Client: The target is a putative ERF-like protein.

Target sequence: MTSVVQLLSEISKEVGAVKKDQKNQAQKFNFRGIDQVVNATHAALTSHGVVATPRVIDKDTREITSGGGKRQAWVLLTVEYTFRGPDGDSVEAVVASEATDFADKATAKAMSVAYRTALLQVLHLPTDDPDPDSEYVERGASPAGELASLIRSKNLDMDAVKAQWAFVGGDGPISQSADEKAVGAMRKWVDQQ

Starting nanobody: QVQLVESGGGLVQPGRSLRLSCAASGYTGPYPLMAWYRQAPGKQRELVASIFLLGNADYADSVKGRFTISRDNGKNTVYLQMNSLKPEDTAVYYCNVDNSDYWGQGTQVTVSS

The two are predicted to dock like this:
Amino acid sequence: MTSVVQLLSEISKEVGAVKKDQKNQAQKFNFRGIDQVVNATHAALTSHGVVATPRVIDKDTREITSGGGKRQAWVLLTVEYTFRGPDGDSVEAVVASEATDFADKATAKAMSVAYRTALLQVLHLPTDDPDPDSEYVERGASPAGELASLIRSKNLDMDAVKAQWAFVGGDGPISQSADEKAVGAMRKWVDQQ
Amino acid sequence: QVQLVESGGGLVQPGRSLRLSCAASGYTGPYPLMAWYRQAPGKQRELVASIFLLGNADYADSVKGRFTISRDNGKNTVYLQMNSLKPEDTAVYYCNVDNSDYWGQGTQVTVSS
Repeated sequence: MTSVVQLLSEISKEVGAVKKDQKNQAQKFNFRGIDQVVNATHAALTSHGVVATPRVIDKDTREITSGGGKRQAWVLLTVEYTFRGPDGDSVEAVVASEATDFADKATAKAMSVAYRTALLQVLHLPTDDPDPDSEYVERGASPAGELASLIRSKNLDMDAVKAQWAFVGGDGPISQSADEKAVGAMRKWVDQQ
Repeated sequence: QVQLVESGGGLVQPGRSLRLSCAASGYTGPYPLMAWYRQAPGKQRELVASIFLLGNADYADSVKGRFTISRDNGKNTVYLQMNSLKPEDTAVYYCNVDNSDYWGQGTQVTVSS
């Protein structure tokens, strides 16, 4: 009989090994998924019979105005994730998340952020996210903010991120980039909404 | 209502750095969105950077990679680290909360040889 705590430790070891392989693949430009934390953990969680279920224990919603004058929803969630093993024992993680959206997707985005956060923390996954004091990675309504959010939430290797960014025409770190062509299409599309 | 006190401006040479601070007071709780704006003479006030409660930030194209916004929620304070300053960064810098109509005095940043 294996406790869920022991299973989560084994899952953490397995996911750590997969992340090292994905770093090598990214250096070869074979990098695939955007949602790397979820993708990297899926096989290990399911193979050990571990289920993660969410419960929103608090939600705050406000309307805010972006710098461009367009109104959007801001959602702040507190979500409890129960990680339950095949024998019925469990551990809980409580995480906070926020997101914005110009329509009705802010809660769904915040739930996605919460899940990735719970996985990173429960499984003790190393992150390549920058030091918060540097704060060059963005989340939010802007095209650059969404790109930075995806990178941060995906826990991508920064060397691979820089290489891929240069491949699509970007220059220097993403937080310094004003590569209008790659990000501009997304920003232009977001600005039209 | 809310009081906004900006500080940290000054006169610097191109290529140098400054760090701005803005304390928000008036006991209205944590603000979902804090931001820095700037206004150069004869121009409209423009957004420089914004940051949400949990740290998600957005930047104007002209400052990306050079400026970093951060916040301390315990102090209701927002910061702007400005690196590699250029003459076109010369402006009065203002902070703002929740994109309100409430503004402080601002802090002058002058980048000149």

Consultant: Every structure and binding effect discussed here is computed, not measured.

Client: Numbering sequentially along each chain, take the binder edit F52V. F52, in CDR2, rests against target I64, W74, E98 and T100. If this were the only change, would predicted binding remain the same?

Consultant: No, it would drop sharply, so the starting design remains our template, the best so far. The variant has no reliable pose. Valine probably cannot cover the surface that the broad, flat ring does.

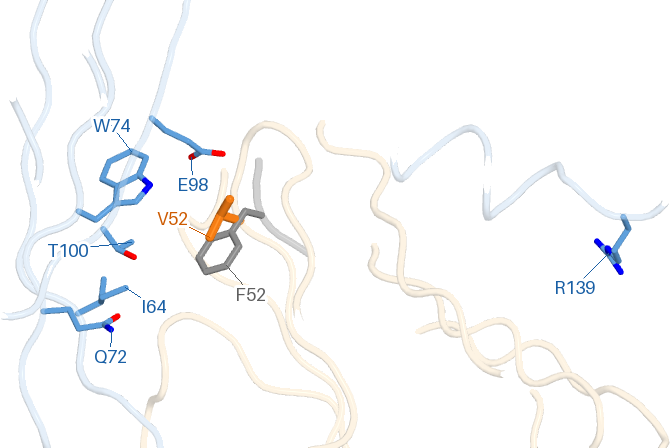
F52V near target I64, W74, E98 and T100, with the old side chain gray, the new one orange and target residues blue. Only one of the repeated predictions is pictured each time, with dashes for its possible hydrogen bonds; a bond that most other predictions lack is treated as absent in the text.

Client: In CDR2, I51 makes no consistent target contact, while L54 lies against target L76, A96, S97 and E98, its backbone hydrogen-bonding to E98. How does predicted affinity change with I51D and L54D?

Consultant: Predicted affinity falls steeply, and the template stays. No convincing pose emerges. Aspartate at 54 would replace hydrophobic contact with a negative charge beside target E98, though I51D could also disturb the nanobody's fold.

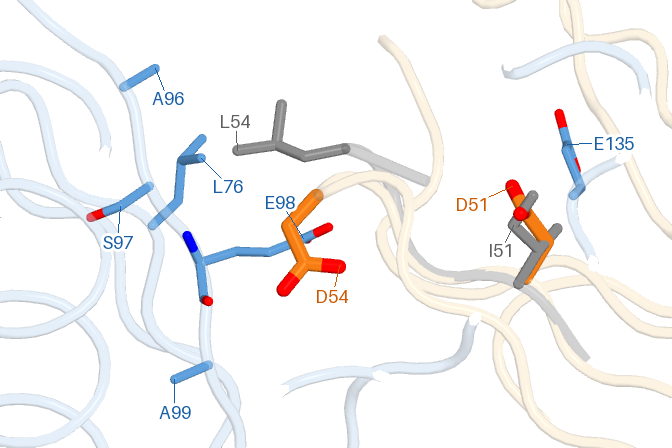
I51D and L54D with target L76, A96, S97 and E98.

Client: G29, in CDR1, has no stable contact with the target. What is the expected outcome of G29R?

Consultant: Binding is likely improved, and this variant becomes the template. The pose shifts, and R29 forms a salt bridge with target D60 and leans on target R62. Those contacts seem to outweigh bringing two positive charges close together.

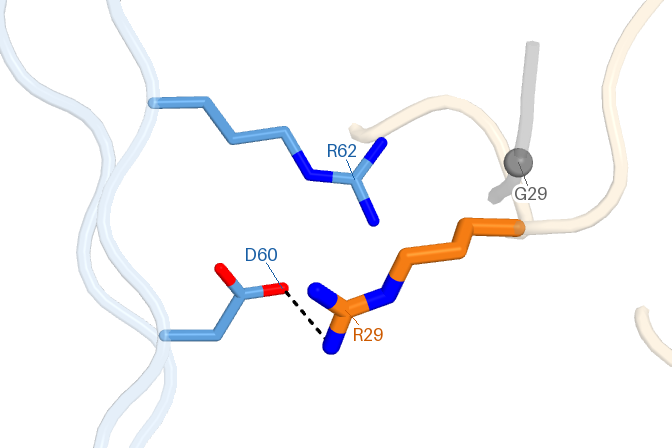
G29R with target D60 and R62.

Client: Also in CDR1, Y31 grazes target R62, and P32 sits against target R62, I64 and W74. If Y31F and P32W were the only differences from the template, would predicted binding remain the same?

Consultant: No, it would increase, and both edits carry forward. W32 meets the same three residues, while F31 has no lasting contact. As the pose shifts, the backbones of binder G55 and N56 gain hydrogen bonds to target E98, and N56 trades its side-chain bond for packing there. Hydrogen bonds from binder P30 to target R62 and binder N99 to target T65 disappear. The large indole may fill the site better, but this variant alone cannot separate the edits.

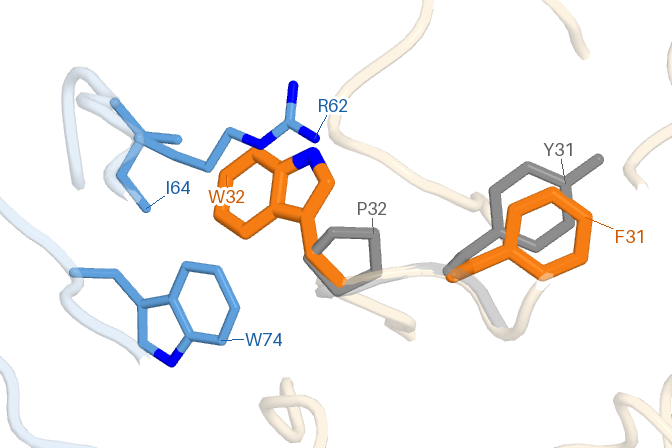
Y31F and P32W with target R62, I64 and W74.

Client: Describe the change in predicted affinity from W32P, which restores proline where tryptophan touches target R62, I64 and W74.

Consultant: Predicted affinity falls a long way, so W32 stays. Proline reaches the same residues, but in a different pose. Since F31 is still present, this points to tryptophan's larger surface as the source of the previous gain.

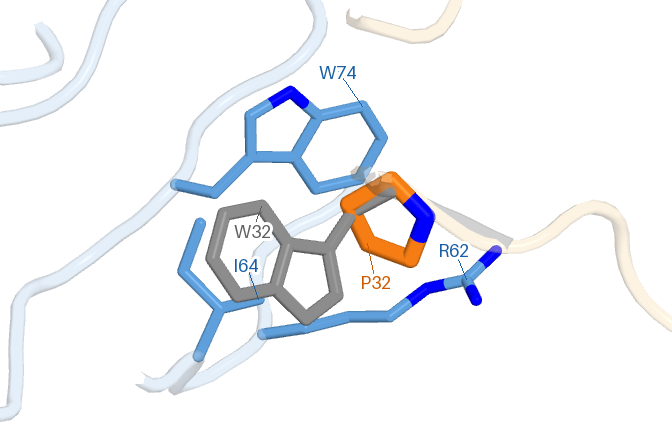
W32P with target R62, I64 and W74.

Client: W32 covers that same patch, and binder N56 touches target E98 and bonds to it through its backbone. What is expected of W32G with N56P?

Consultant: Binding is likely much impaired, with no dependable pose, and the template is unchanged. Glycine removes the ring, while proline removes the backbone NH and constrains CDR2. Either could be responsible.

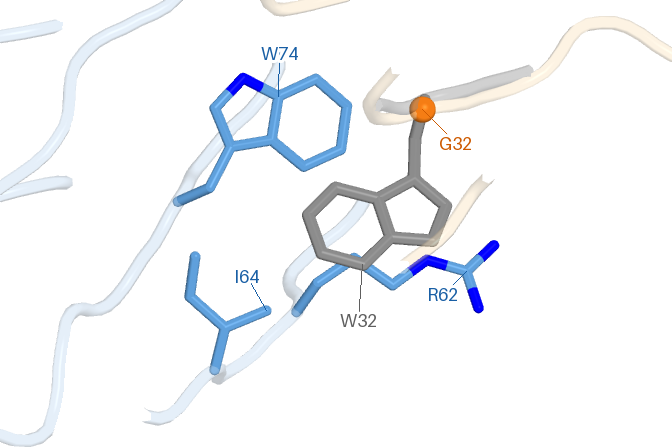
W32G with target R62, I64 and W74.

Client: Binder L33 contacts target I64. Binder L53 contacts target W74 and L76, with a backbone hydrogen bond to E98. With only L33Q and L53K changed, would predicted binding stay the same?

Consultant: No, it would increase, making this variant the template. The nanobody adopts a different pose, in which Q33 has no regular contact and K53 keeps only the backbone bond. These contacts do not explain the gain, and neither edit can be credited alone.

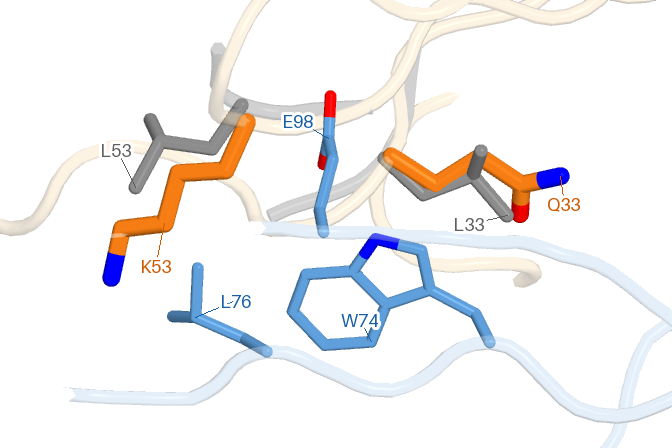
L33Q and L53K with target W74, L76 and E98.

Client: Binder N56 still touches target E98 and bonds to it, while binder Y59 just brushes the target loop at G67 and G68. What happens to predicted affinity with N56M and Y59F?

Consultant: Predicted affinity holds about steady, so neither edit is kept. M56 retains the backbone bond and spreads over target E98, A99, T100 and V137, and F59 meets target E138. Binder K53 now touches target W74, and the backbones of binder L54 and G55 bond to target R139 and G140, respectively. The added contacts bring no clear benefit, perhaps because holding flexible groups still has a cost.

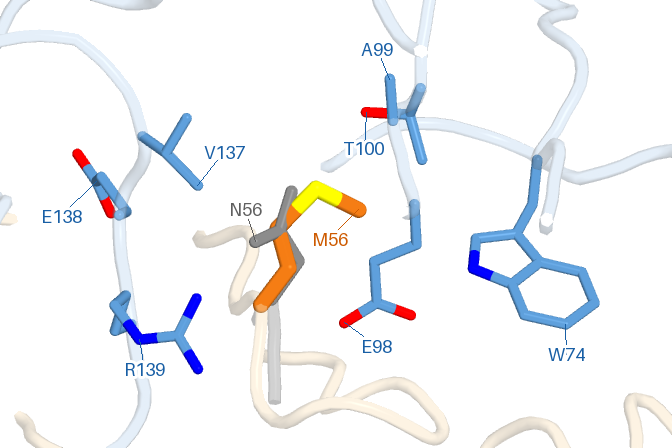
N56M with target E98, A99, T100 and V137.

Client: Report the expected outcome of W32E, replacing the ring that lies on target R62, I64 and W74.

Consultant: Binding is likely far weaker, and the template stands. The variant cannot be placed with confidence. Glutamate could in principle pair with R62, but it is probably a poor partner for the nonpolar surfaces of I64 and W74.

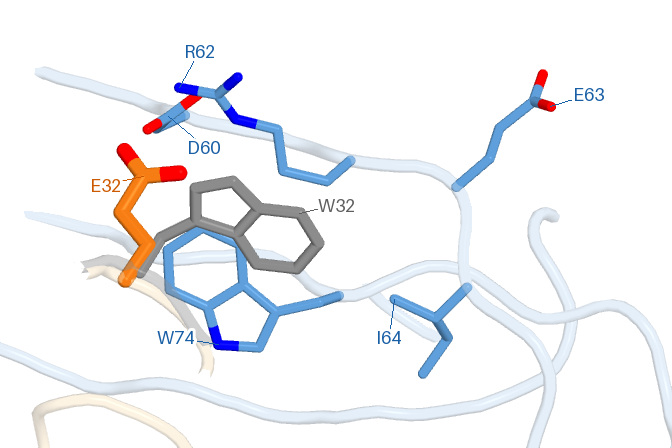
W32E with target D60, R62, E63, I64 and W74.

Client: D58, in CDR2, touches target S66 and hydrogen-bonds to the backbone of target G67. If D58S were the only difference, would predicted binding remain the same?

Consultant: No, it would decrease, so D58 is retained. The pose changes, and S58 makes no persistent contact. Serine may be too short to hold this target loop as the carboxylate does.

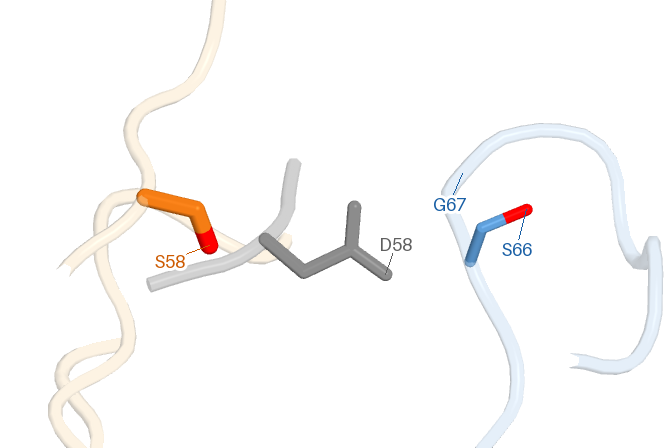
D58S with target S66 and G67.

Client: Binder W32 and F52 share target I64 and W74, with W32 also reaching R62 and F52 reaching T100. How does predicted affinity respond to W32E with F52I?

Consultant: Predicted affinity falls heavily, and both edits are dropped. There is no credible pose, plausibly because both rings have left the shared patch. W32E is already very damaging alone, so the effect of F52I is unclear.

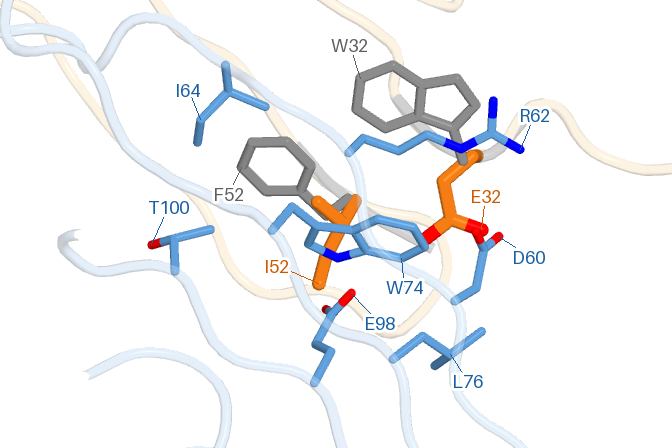
W32E and F52I with target R62, I64, W74 and T100.

Client: What is the expected outcome of F52Y, at the ring touching target I64, W74 and T100?

Consultant: Binding is likely comparable, and the template keeps F52. The pose shifts, but tyrosine contacts the same three residues. The aromatic ring appears to be what matters, with the hydroxyl tolerated but adding no evident benefit.

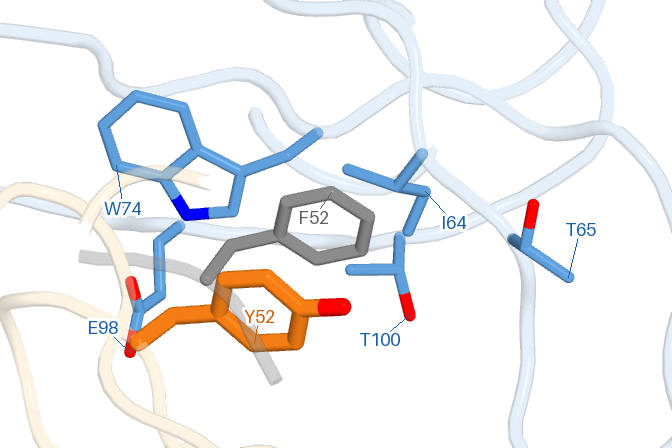
F52Y with target I64, W74 and T100.

Client: Suppose W32A, where the binder meets target R62, I64 and W74, were the only change. Would predicted binding remain the same?

Consultant: No, it would decrease greatly, leaving the template as it is. In a different pose, A32 touches only target W74. A methyl group presumably cannot span the patch, so being nonpolar seems insufficient here.

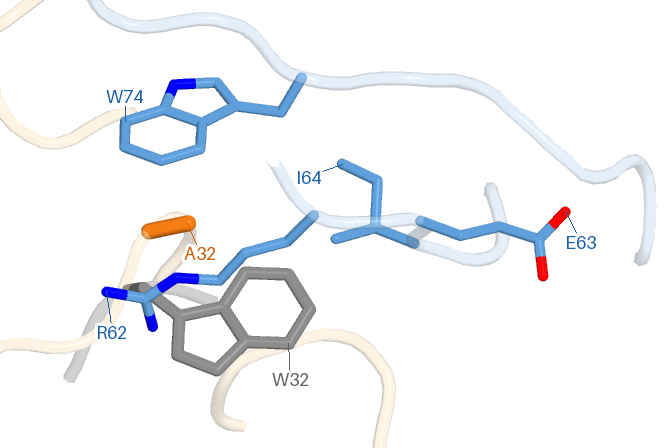
W32A with target R62, I64 and W74.

Client: Describe the change in predicted affinity from F52L, where phenylalanine sits against target I64, W74 and T100.

Consultant: Predicted affinity falls sharply, so F52 stays. No trustworthy pose is found. Leucine is hydrophobic and larger than valine, yet also fares badly, while tyrosine is tolerated. That suggests a need for a flat aromatic side chain beside target W74.

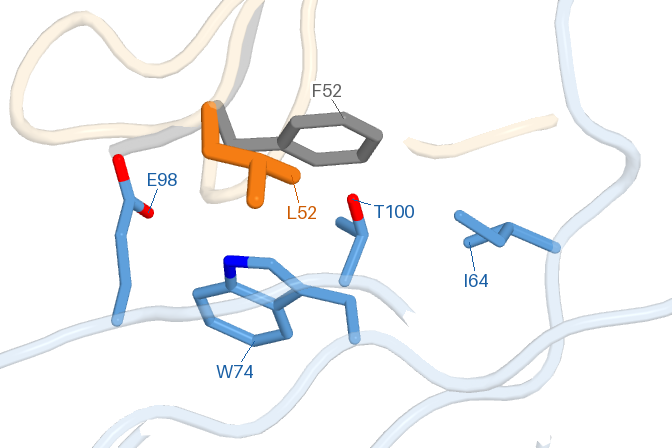
F52L with target I64, W74, E98 and T100.

Client: Binder K53 and N56 both hydrogen-bond to target E98 through their backbones, and N56 also rests against it. What is expected of K53R with N56G?

Consultant: Binding is likely severely impaired, and neither edit is kept. Both backbone bonds survive in a shifted pose, but G56 loses the packing on E98. Binder R29 also comes near the like charge of target R62, although that is tolerated in the G29R variant. Glycine may loosen the loop or arginine may fit poorly; the two cannot be separated.

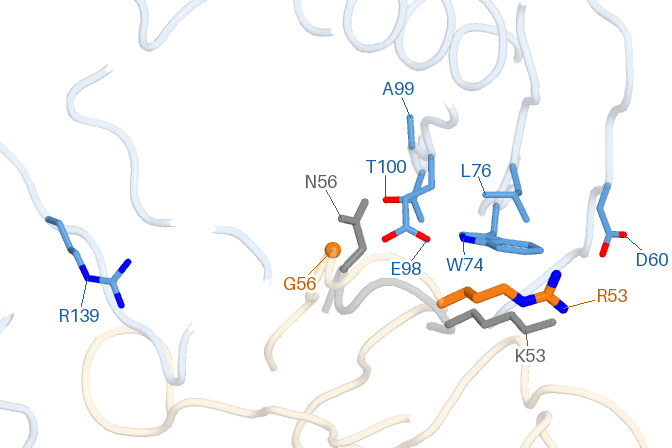
K53R and N56G with target W74, L76, E98 and T100.

Client: Which design is best overall?

Consultant: The template carrying G29R, Y31F, P32W, L33Q and L53K. It is predicted to bind far better than the start, with a confidently modelled interface.

Final sequence: QVQLVESGGGLVQPGRSLRLSCAASGYTRPFWQMAWYRQAPGKQRELVASIFKLGNADYADSVKGRFTISRDNGKNTVYLQMNSLKPEDTAVYYCNVDNSDYWGQGTQVTVSS

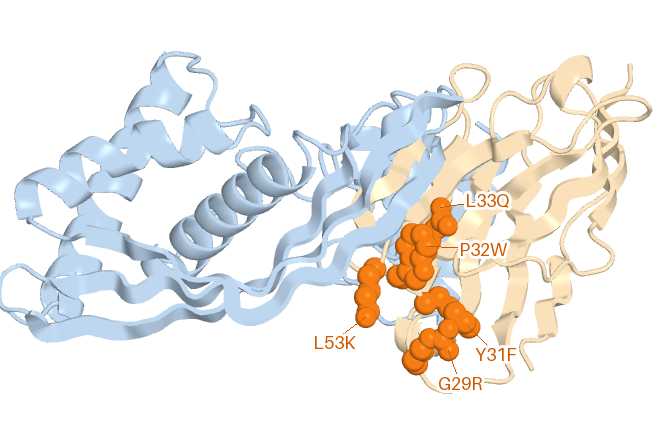
The whole final complex, with the target pale blue, the binder pale orange and side chains that differ from the start as orange spheres.

Client: What does this target want from a binder?

Consultant: The predictions favor two aromatic side chains on the target's strands around I64 and W74: tryptophan at binder position 32, also reaching target R62, and phenylalanine or tyrosine at 52, also reaching target T100. They favor a CDR2 backbone that hydrogen-bonds to target E98 from positions 53 through 56, with binder L54 against target L76 and A96, and binder D58 holding target S66 and G67. Arginine at 29 helps when introduced, though its salt bridge is not among the final contacts, and Q33 and K53 are supported only as a pair.

They disfavor small or acidic residues at 32, aliphatic replacements at 52 and serine at 58. Aspartates at 51 and 54, arginine at 53, and proline or glycine at 56 are also suspect, though each appears only alongside another edit.